# Substitutions in a nanobody modelled against FliS

A leucine sits on a helix of the Bacillota flagellar secretion chaperone FliS, forming a small hydrophobic patch with nearby methionines amid charged side chains. This surface is the target, and the binder is a nanobody (VHH). Every structure and outcome here is a model's prediction, not an experimental finding.

Target sequence: MAINNPYQQYKQNSINTATPAELTLMLYNGAIKFSLMAKMAMEEKNIEKTNEAILRAQAIVQELNMTLNMDYEISKEFRALYTFVLEKLLDANIQKKTSIIDDEVMPILEGMRDNWKLAIEEAKKPAGVQNVGSANAGV

Starting nanobody: QVQLQESGGGLVQAGGSLRLSCAVSGISLSLLSVYWYRQAPGKQRELVAIINSDDDILYADSAKGRFTISRDNTKNTVYLQMDNLKPEDTAVYYCNARRLGKQYWGQGTQVTVSS

Predicted structure:
Amino acid sequence: MAINNPYQQYKQNSINTATPAELTLMLYNGAIKFSLMAKMAMEEKNIEKTNEAILRAQAIVQELNMTLNMDYEISKEFRALYTFVLEKLLDANIQKKTSIIDDEVMPILEGMRDNWKLAIEEAKKPAGVQNVGSANAGV
Amino acid sequence: QVQLQESGGGLVQAGGSLRLSCAVSGISLSLLSVYWYRQAPGKQRELVAIINSDDDILYADSAKGRFTISRDNTKNTVYLQMDNLKPEDTAVYYCNARRLGKQYWGQGTQVTVSS
């Protein structure tokens, strides 16, 4: 039995074995990717590619928003951020302004992705070891 | 604290190759998304390639098939291999690293492609 497309098989296997937290990280990375594809399509003045990339980025952010567990207080903050990103992706697409993607969309998506990645890494550490407590570690 | 230093630019004939390096100090590269931008005289800065902390890669259409971004975590360095260079690739190339809403910029390295 041979795998006809090992890259495709690898990607599908990663999804099938990912924890919910790792799946969320994949969604953040996807939203970032399509937002950047939209920016590059705007620079090329390619309206069709821009619309497609924006719609794909929005679909991913909508998935993140729809799967929030609102039993947690922090989820109210995540919903506000996701809603803002959805609006700014729309604004960027309507105005064809790459600065909206650079200045308003990307900082939020990358910040959330980076914080989520830190949370995943912290959960893997033994209980007695923490890197929390340095307010300036992120400079 | 966090510093980025580009190197590897220079003058090259059309059709030639250059390898740009972005050396990172003050933080582990494994925590960063790294962007390569370029800016030609009189033009707006444009995105060329990205490698994020999970090794997802994206190229601008102008770079696809000719440029390759990669990273070496043991050297804390991101590379941009540029093949089949064209005069329109002439620009100052900047690396930009991003983490937790903060951005870090190098000072840039000049790439000049002569016809």
């Amino acid at each position: 039995m041979a795998i006809n497309n090992p890259y495709q098989q690898y990607k599908q296997n990663s999804i099938n074995t990912a924890t919910p937290a790792e799946l969320t990280l994949m969604l953040y990375n996807g939203a970032i990717k399509f937002s950047l594809m939209a920016k590059m399509a705007m620079e090329e003045k390619n309206i069709e590619k821009t619309n497609e990339a924006i719609l794909r980025a929005q679909a991913i952010v909508q998935e993140l928003n729809m799967t929030l567990n609102m039993d947690y207080e922090i989820s109210k903050e995540f919903r506000a951020l996701y809603t803002f990103v959805l609006e700014k992706l729309l604004d960027a697409n309507i105005q064809k302004k790459t600065s909206i993607i650079d200045d308003e969309v990307m900082p939020i998506l990358e910040g959330m992705r980076d914080n989520w990645k830190l949370a995943i890494e912290e959960a893997k550490k033994p209980a007695g070891v923490q890197n929390v407590g340095s307010a300036n570690a992120g400079v | 604290q966090v510093q980025l230093q580009e190197s590897g630019g220079g003058l090259v004939q059309a059709g030639g190759s250059l390898r740009l390096s972005c050396a990172v100090s003050g933080i582990s590269l494994s925590l960063l998304s790294v962007y390569w931008y370029r800016q030609a005289p009189g033009k707006q800065r444009e995105l060329v390639a990205i490698i994020n902390s999970d090794d997802d890669i994206l190229y601008a259409d102008s770079a696809k098939g000719r440029f390759t971004i990669s990273r070496d975590n043991t050297k804390n360095t991101v590379y941009l291999q540029m093949d089949n260079l064209k005069p329109e690739d002439t620009a100052v190339y900047y690396c930009n690293a991003r983490r937790l809403g903060k951005q870090y910029w190098g000072q840039g390295t000049q790439v000049t492609v002569s016809s």

Numbering runs sequentially along each chain, not by an antibody scheme. Initially, the binder's Tyr35, Leu47, Ile50 and Leu58 cover the patch formed by FliS Leu36, Met37 and Met40, while hydrogen bonds and salt bridges surround it. Each variant is built from and compared with the current lead, the best design so far.

Variant 1. The substitution p.Asp54Arg changes a CDR2 aspartate that hydrogen-bonds to FliS Asn29 and forms a salt bridge with FliS Lys117. Binding-wise, the variant is predicted to be severely impaired. It has no reliable placement on the target, possibly because a long cationic side chain fits poorly beside that lysine.

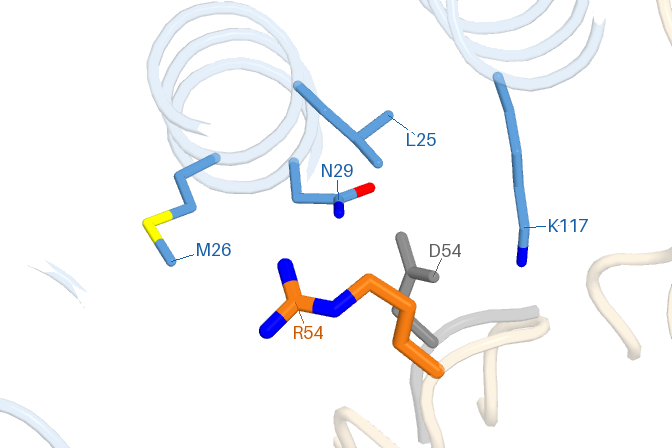
The p.Asp54Arg substitution is overlaid on the earlier pose, with the old side chain gray, the new one orange, and FliS residues including Asn29 and Lys117 blue. Here and below, any dashes link polar atoms that lie close in one sampled model; the text goes by what most predictions agree on, which may be fewer bonds.

Variant 2. In CDR3, p.Gly101Leu + p.Lys102Ser replaces two residues that lack consistent target contacts. Introducing the pair is expected to lower binding sharply. No dependable pose emerges. The loop may need glycine's flexibility, but the two effects cannot be separated here.

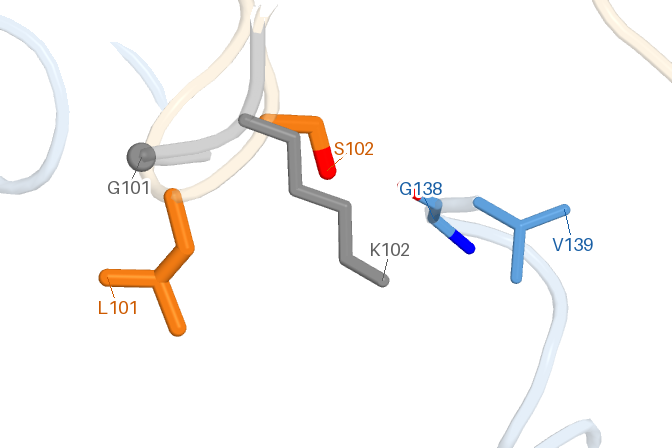
The p.Gly101Leu + p.Lys102Ser pair is overlaid on the earlier pose, with FliS Gly138 and Val139.

Variant 3. The substitution p.Asp54Asn neutralizes the aspartate that engages FliS Asn29 and Lys117, while keeping its size. Its predicted affinity is greatly improved, and it becomes the current lead. Asn54 rests against FliS Asn29 and the pose shifts, bringing the binder's Tyr35, Tyr37 and Leu47 onto FliS Lys39. Binder Tyr35, Asn52 and Ser53 give up earlier hydrogen bonds. The salt bridge is apparently dispensable, and releasing it may let the nanobody seat better.

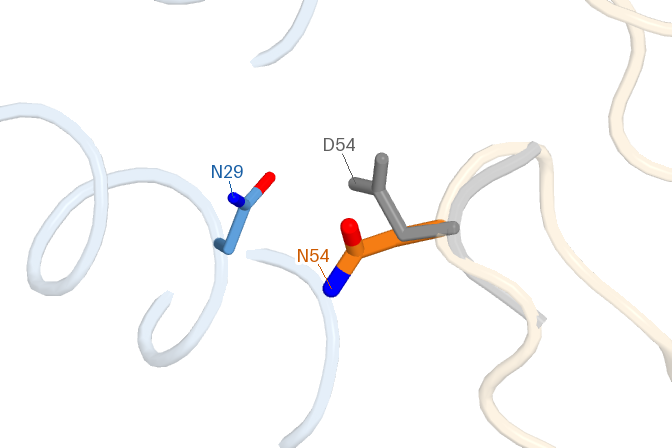
The p.Asp54Asn substitution appears beside FliS Asn29, with the old binder overlaid on the new pose.

Variant 4. In CDR2, p.Ser53Val replaces a serine that now hydrogen-bonds to FliS Arg113. With valine in place, the modelled binder appears to underperform the current lead by a wide margin. Val53 merely leans on the arginine, binder Tyr35 and Leu47 leave FliS Lys39, and Leu47 also leaves FliS Glu43. Either the missing hydroxyl or the branched shape could be responsible.

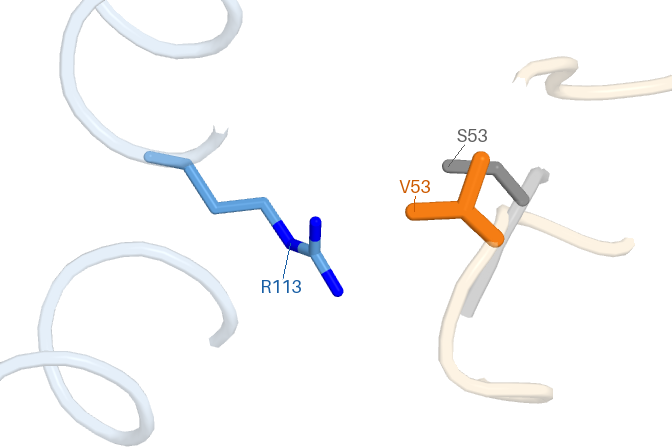
The p.Ser53Val substitution is shown with FliS Arg113.

Variant 5. The substitution p.Arg99Tyr replaces a CDR3 arginine that forms a salt bridge with FliS Asp114. Compared with the current lead, it is predicted to reduce affinity greatly. Tyr99 lies against that aspartate and the pose shifts. Hydrogen bonds to FliS Glu110 and Arg113 return, along with a contact at Met40, but packing is lost at FliS Leu36, Lys39 and Glu43, which seems a poor trade.

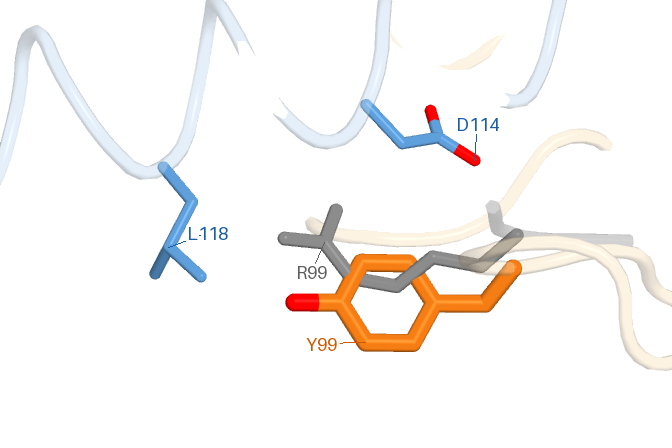
The p.Arg99Tyr substitution appears with FliS Asp114 and Leu118, with the old binder overlaid on the new pose.

Variant 6. The substitution p.Ser53Thr adds a methyl group to the serine bonded to FliS Arg113. Predicted binding is strongly impaired. Thr53 keeps the hydrogen bond, yet contacts with FliS Lys33, Leu36 and Lys39 disappear, despite a gain at Met40. Threonine and valine both branch at the beta carbon, so bulk near the backbone is a plausible shared problem.

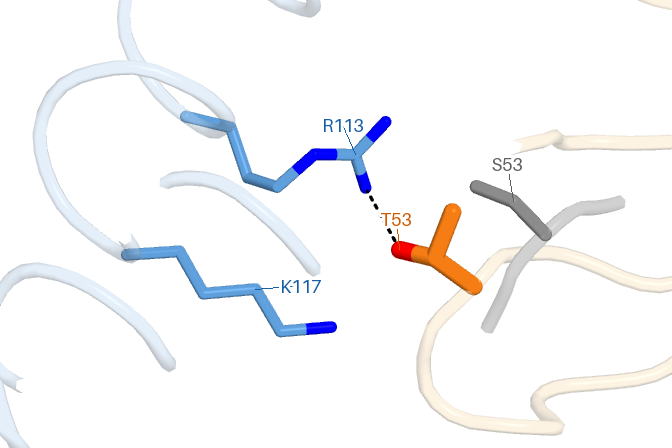
The p.Ser53Thr substitution is shown with FliS Arg113 and Lys117.

Variant 7. The pair p.Ile57Thr + p.Arg99Tyr changes a CDR2 isoleucine with no persistent target contact and the arginine paired with FliS Asp114. Introducing both is predicted to raise binding, and both pass into the current lead. Tyr99 lies against FliS Glu110 and Asp114, hydrogen-bonding to the latter, while binder Arg98 gains a salt bridge to FliS Asp103. Because the tyrosine alone fares badly, its effect appears to depend on Thr57. The contacts do not explain why, since Thr57 has no steady partner on the target either.

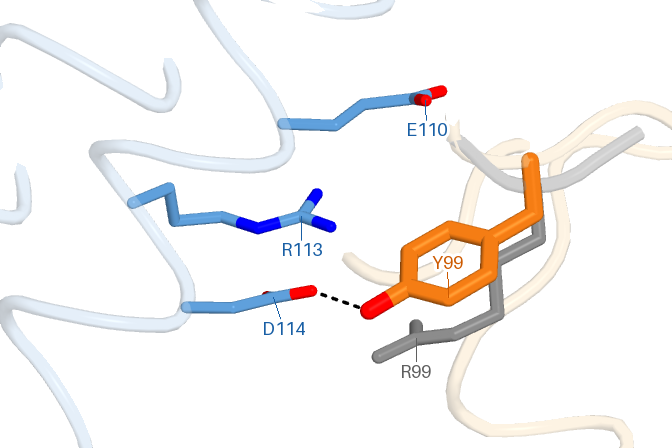
The p.Arg99Tyr substitution is shown with FliS Glu110, Arg113 and Asp114.

Variant 8. In CDR2, p.Asp56Tyr replaces an aspartate resting against FliS Lys33. Computed affinity is heavily compromised. Tyr56 still meets the lysine, but the backbone of binder Leu100 loses its hydrogen bond to FliS Glu110. A small acidic residue probably suits the lysine better than a large neutral ring.

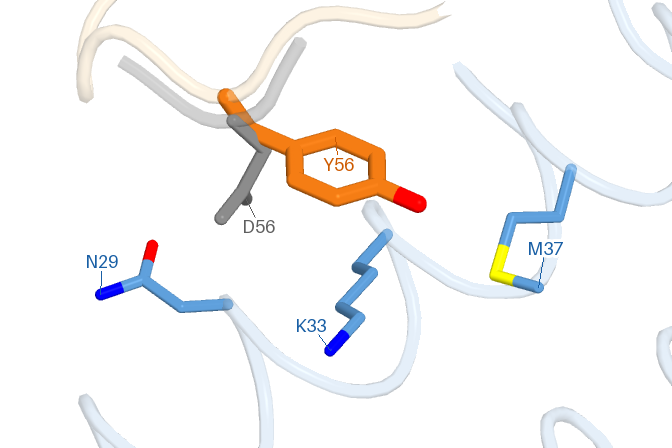
The p.Asp56Tyr substitution is shown with FliS Asn29, Lys33 and Met37.

Variant 9. The substitution p.Gly101Tyr changes a CDR3 glycine that now grazes FliS Pro107. With tyrosine in place, the binder is predicted to fall far short of the current lead. The model cannot place it convincingly. Together with variant 2, this suggests that the position needs glycine's small size or backbone freedom.

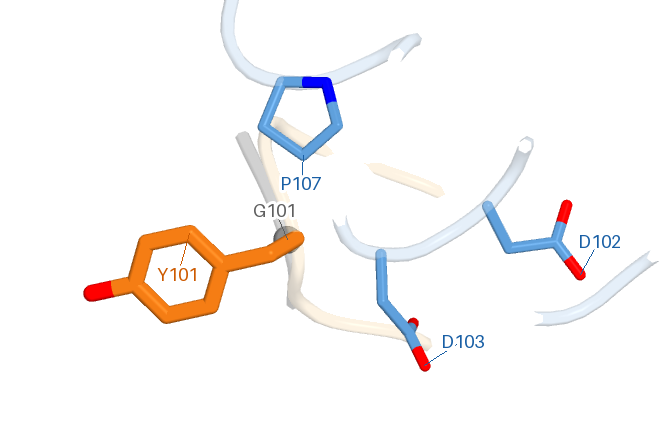
The p.Gly101Tyr substitution is overlaid on the earlier pose, with FliS Asp102, Asp103 and Pro107.

Variant 10. The substitution p.Tyr99Lys removes the ring lying against FliS Glu110 and Asp114. Relative to the current lead, it is predicted to reduce affinity steeply. Lys99 finds no lasting partner, binder Arg98 loses FliS Asp103, and binder Leu100 loses FliS Glu110. Complementary charge alone seems insufficient, and the ring may help position its loop neighbours.

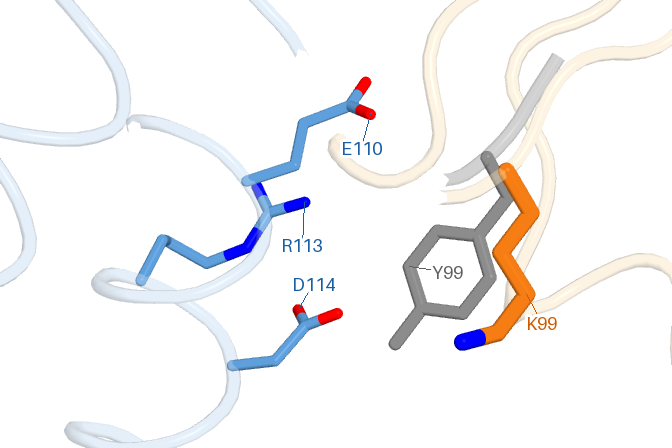
The p.Tyr99Lys substitution is shown with FliS Glu110, Arg113 and Asp114.

Variant 11. In CDR1, p.Tyr35Arg replaces a tyrosine nestled against FliS Leu36 and Lys39. Binding-wise, the modelled variant is drastically impaired. Its position on FliS is uncertain. Arginine would bring positive charge to a hydrophobic leucine and a like-charged lysine, a likely mismatch with both.

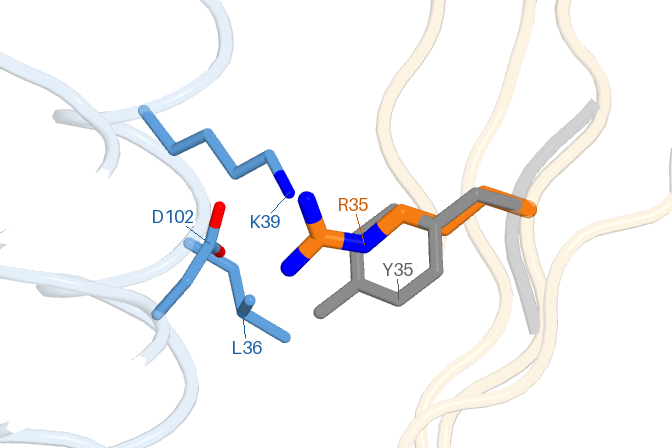
The p.Tyr35Arg substitution is overlaid on the earlier pose, with FliS Leu36, Lys39 and Asp102.

Variant 12. The substitution p.Ser33Thr enlarges a CDR1 serine that only brushes FliS Leu36, Met106 and Glu110. Introducing it is expected to raise binding, and it joins the current lead. Thr33 packs against FliS Leu36, so the extra methyl probably fills a small hydrophobic gap. The same chemical change is costly at binder position 53, a reminder that surroundings decide a methyl group's value.

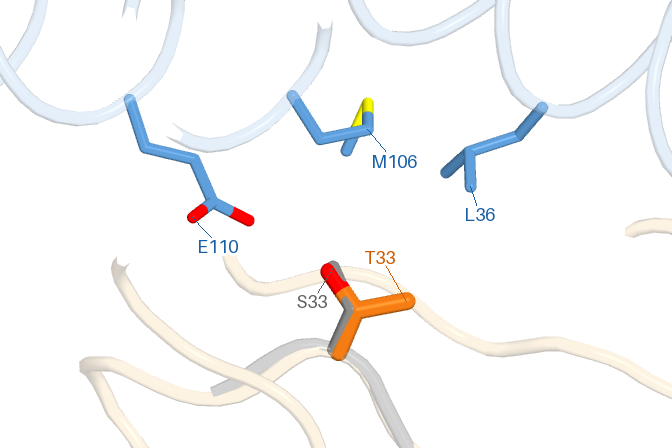
The p.Ser33Thr substitution is shown with FliS Leu36, Met106 and Glu110.

Variant 13. In CDR2, p.Leu58Trp replaces a leucine seated on FliS Leu36 and Met37. Predicted affinity is severely compromised. No trustworthy arrangement of the complex results. Tryptophan is hydrophobic too, but its rigid double ring is probably too large for this space.

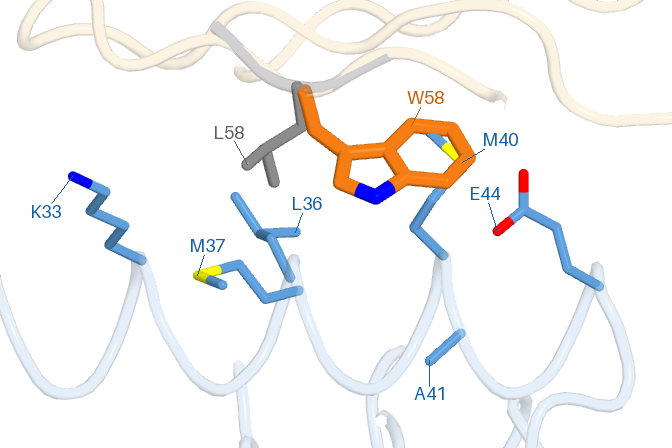
The p.Leu58Trp substitution is overlaid on the earlier pose, with FliS residues including Leu36, Met37 and Met40.

Variant 14. The substitution p.Asp56Pro changes the aspartate beside FliS Lys33. With proline in place, the modelled binder appears to underperform the current lead. Pro56 still touches the lysine, so the contacts offer no clear explanation. As with tyrosine here, losing the negative charge may matter.

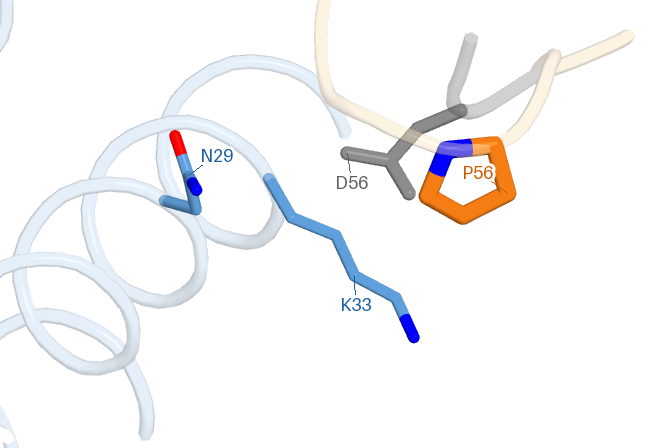
The p.Asp56Pro substitution is shown with FliS Asn29 and Lys33.

Variant 15. The pair p.Asn52Asp + p.Tyr99Gly alters a CDR2 asparagine touching FliS Leu36 and the tyrosine engaging FliS Glu110 and Asp114. Against the current lead, it is predicted to reduce affinity greatly. Asp52 holds no stable contact, Gly99 only skims FliS Asp114, and binder Leu100 leaves FliS Glu110, although binder Leu58 gains FliS Lys33. Both charge beside the hydrophobic patch and loss of the ring could contribute.

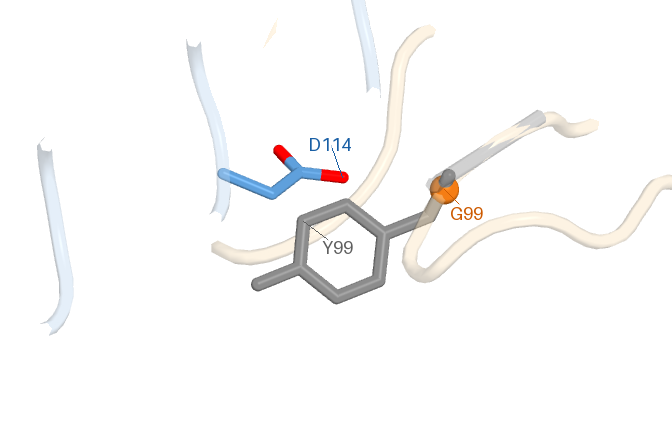
The p.Tyr99Gly substitution appears with FliS Asp114, with the old binder overlaid on the new pose.

Variant 16. The substitution p.Tyr35Leu puts an aliphatic side chain in place of the ring against FliS Leu36 and Lys39. Introducing it is predicted to lower binding drastically. The model finds no convincing pose. Since neither arginine nor leucine serves, tyrosine's broad, flat shape probably matters beyond simple hydrophobicity.

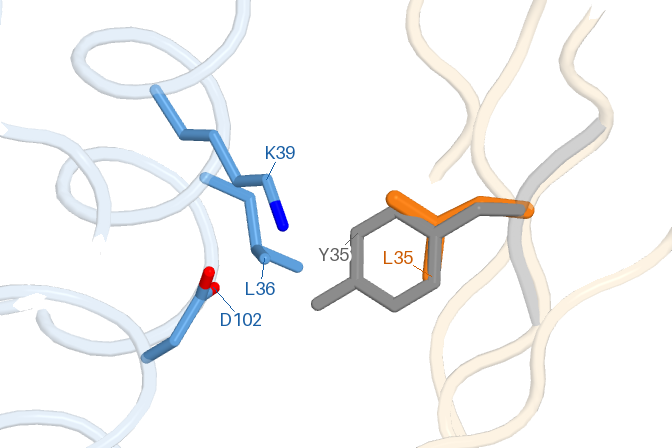
The p.Tyr35Leu substitution is overlaid on the earlier pose, with FliS Leu36, Lys39 and Asp102.

Variant 17. In CDR3, p.Leu100Ala shortens a leucine that engages FliS Glu110 through packing and a backbone hydrogen bond. Computed affinity is compromised. Ala100 makes only glancing contact with FliS Pro107 and Glu110, and a new hydrogen bond from binder Thr33 to that glutamate apparently does not compensate. The larger side chain may hold its own backbone in bonding position.

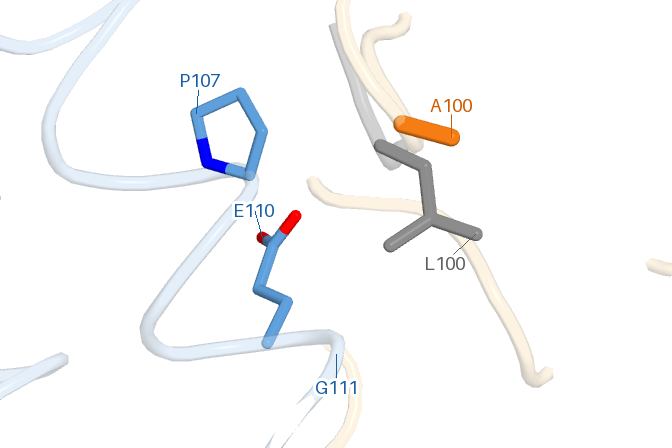
The p.Leu100Ala substitution is shown with FliS Pro107, Glu110 and Gly111.

The best design overall is variant 12, carrying p.Ser33Thr + p.Asp54Asn + p.Ile57Thr + p.Arg99Tyr. Its interface is confidently modelled, and it is predicted to bind far better than the starting nanobody.

Final sequence: QVQLQESGGGLVQAGGSLRLSCAVSGISLSLLTVYWYRQAPGKQRELVAIINSNDDTLYADSAKGRFTISRDNTKNTVYLQMDNLKPEDTAVYYCNARYLGKQYWGQGTQVTVSS

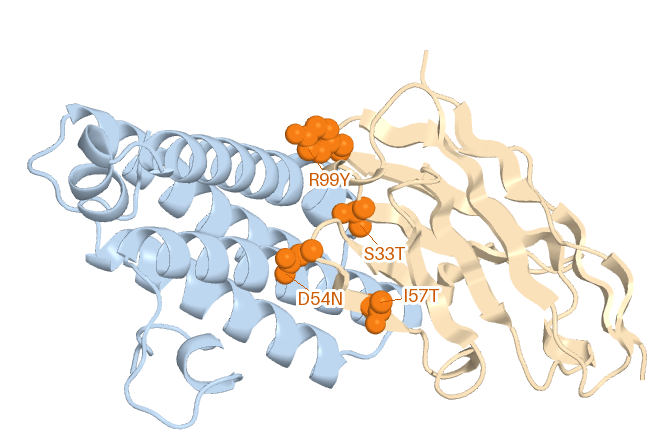
The final complex shows FliS in pale blue and the binder in pale orange, with side chains that differ from the start as orange spheres.

On this target, the predictions favor a closely fitted cover for FliS Leu36, Met37, Lys39 and Met40. The binder supplies it with threonine at 33, tyrosine at 35 and a medium-sized leucine at 58, supported by Tyr37, Leu47, Ile50 and Asn52. Along CDR2, they favor an unbranched serine at 53 facing FliS Arg113, a neutral asparagine at 54 facing FliS Asn29, and an acidic residue at 56 facing FliS Lys33.

On the acidic side of the site, the favored binder pairs Arg98 with FliS Asp102 and Asp103, sets Leu100 against FliS Glu110, and lays Tyr99 across FliS Glu110 and Asp114, provided Thr57 accompanies it. The predictions argue against large rings at binder positions 56, 58 and 101, branching at 53, arginine at 35 or 54, and trimming the side chains at 35 or 100. They also caution against trading a well-seated ring for a charge that merely looks complementary.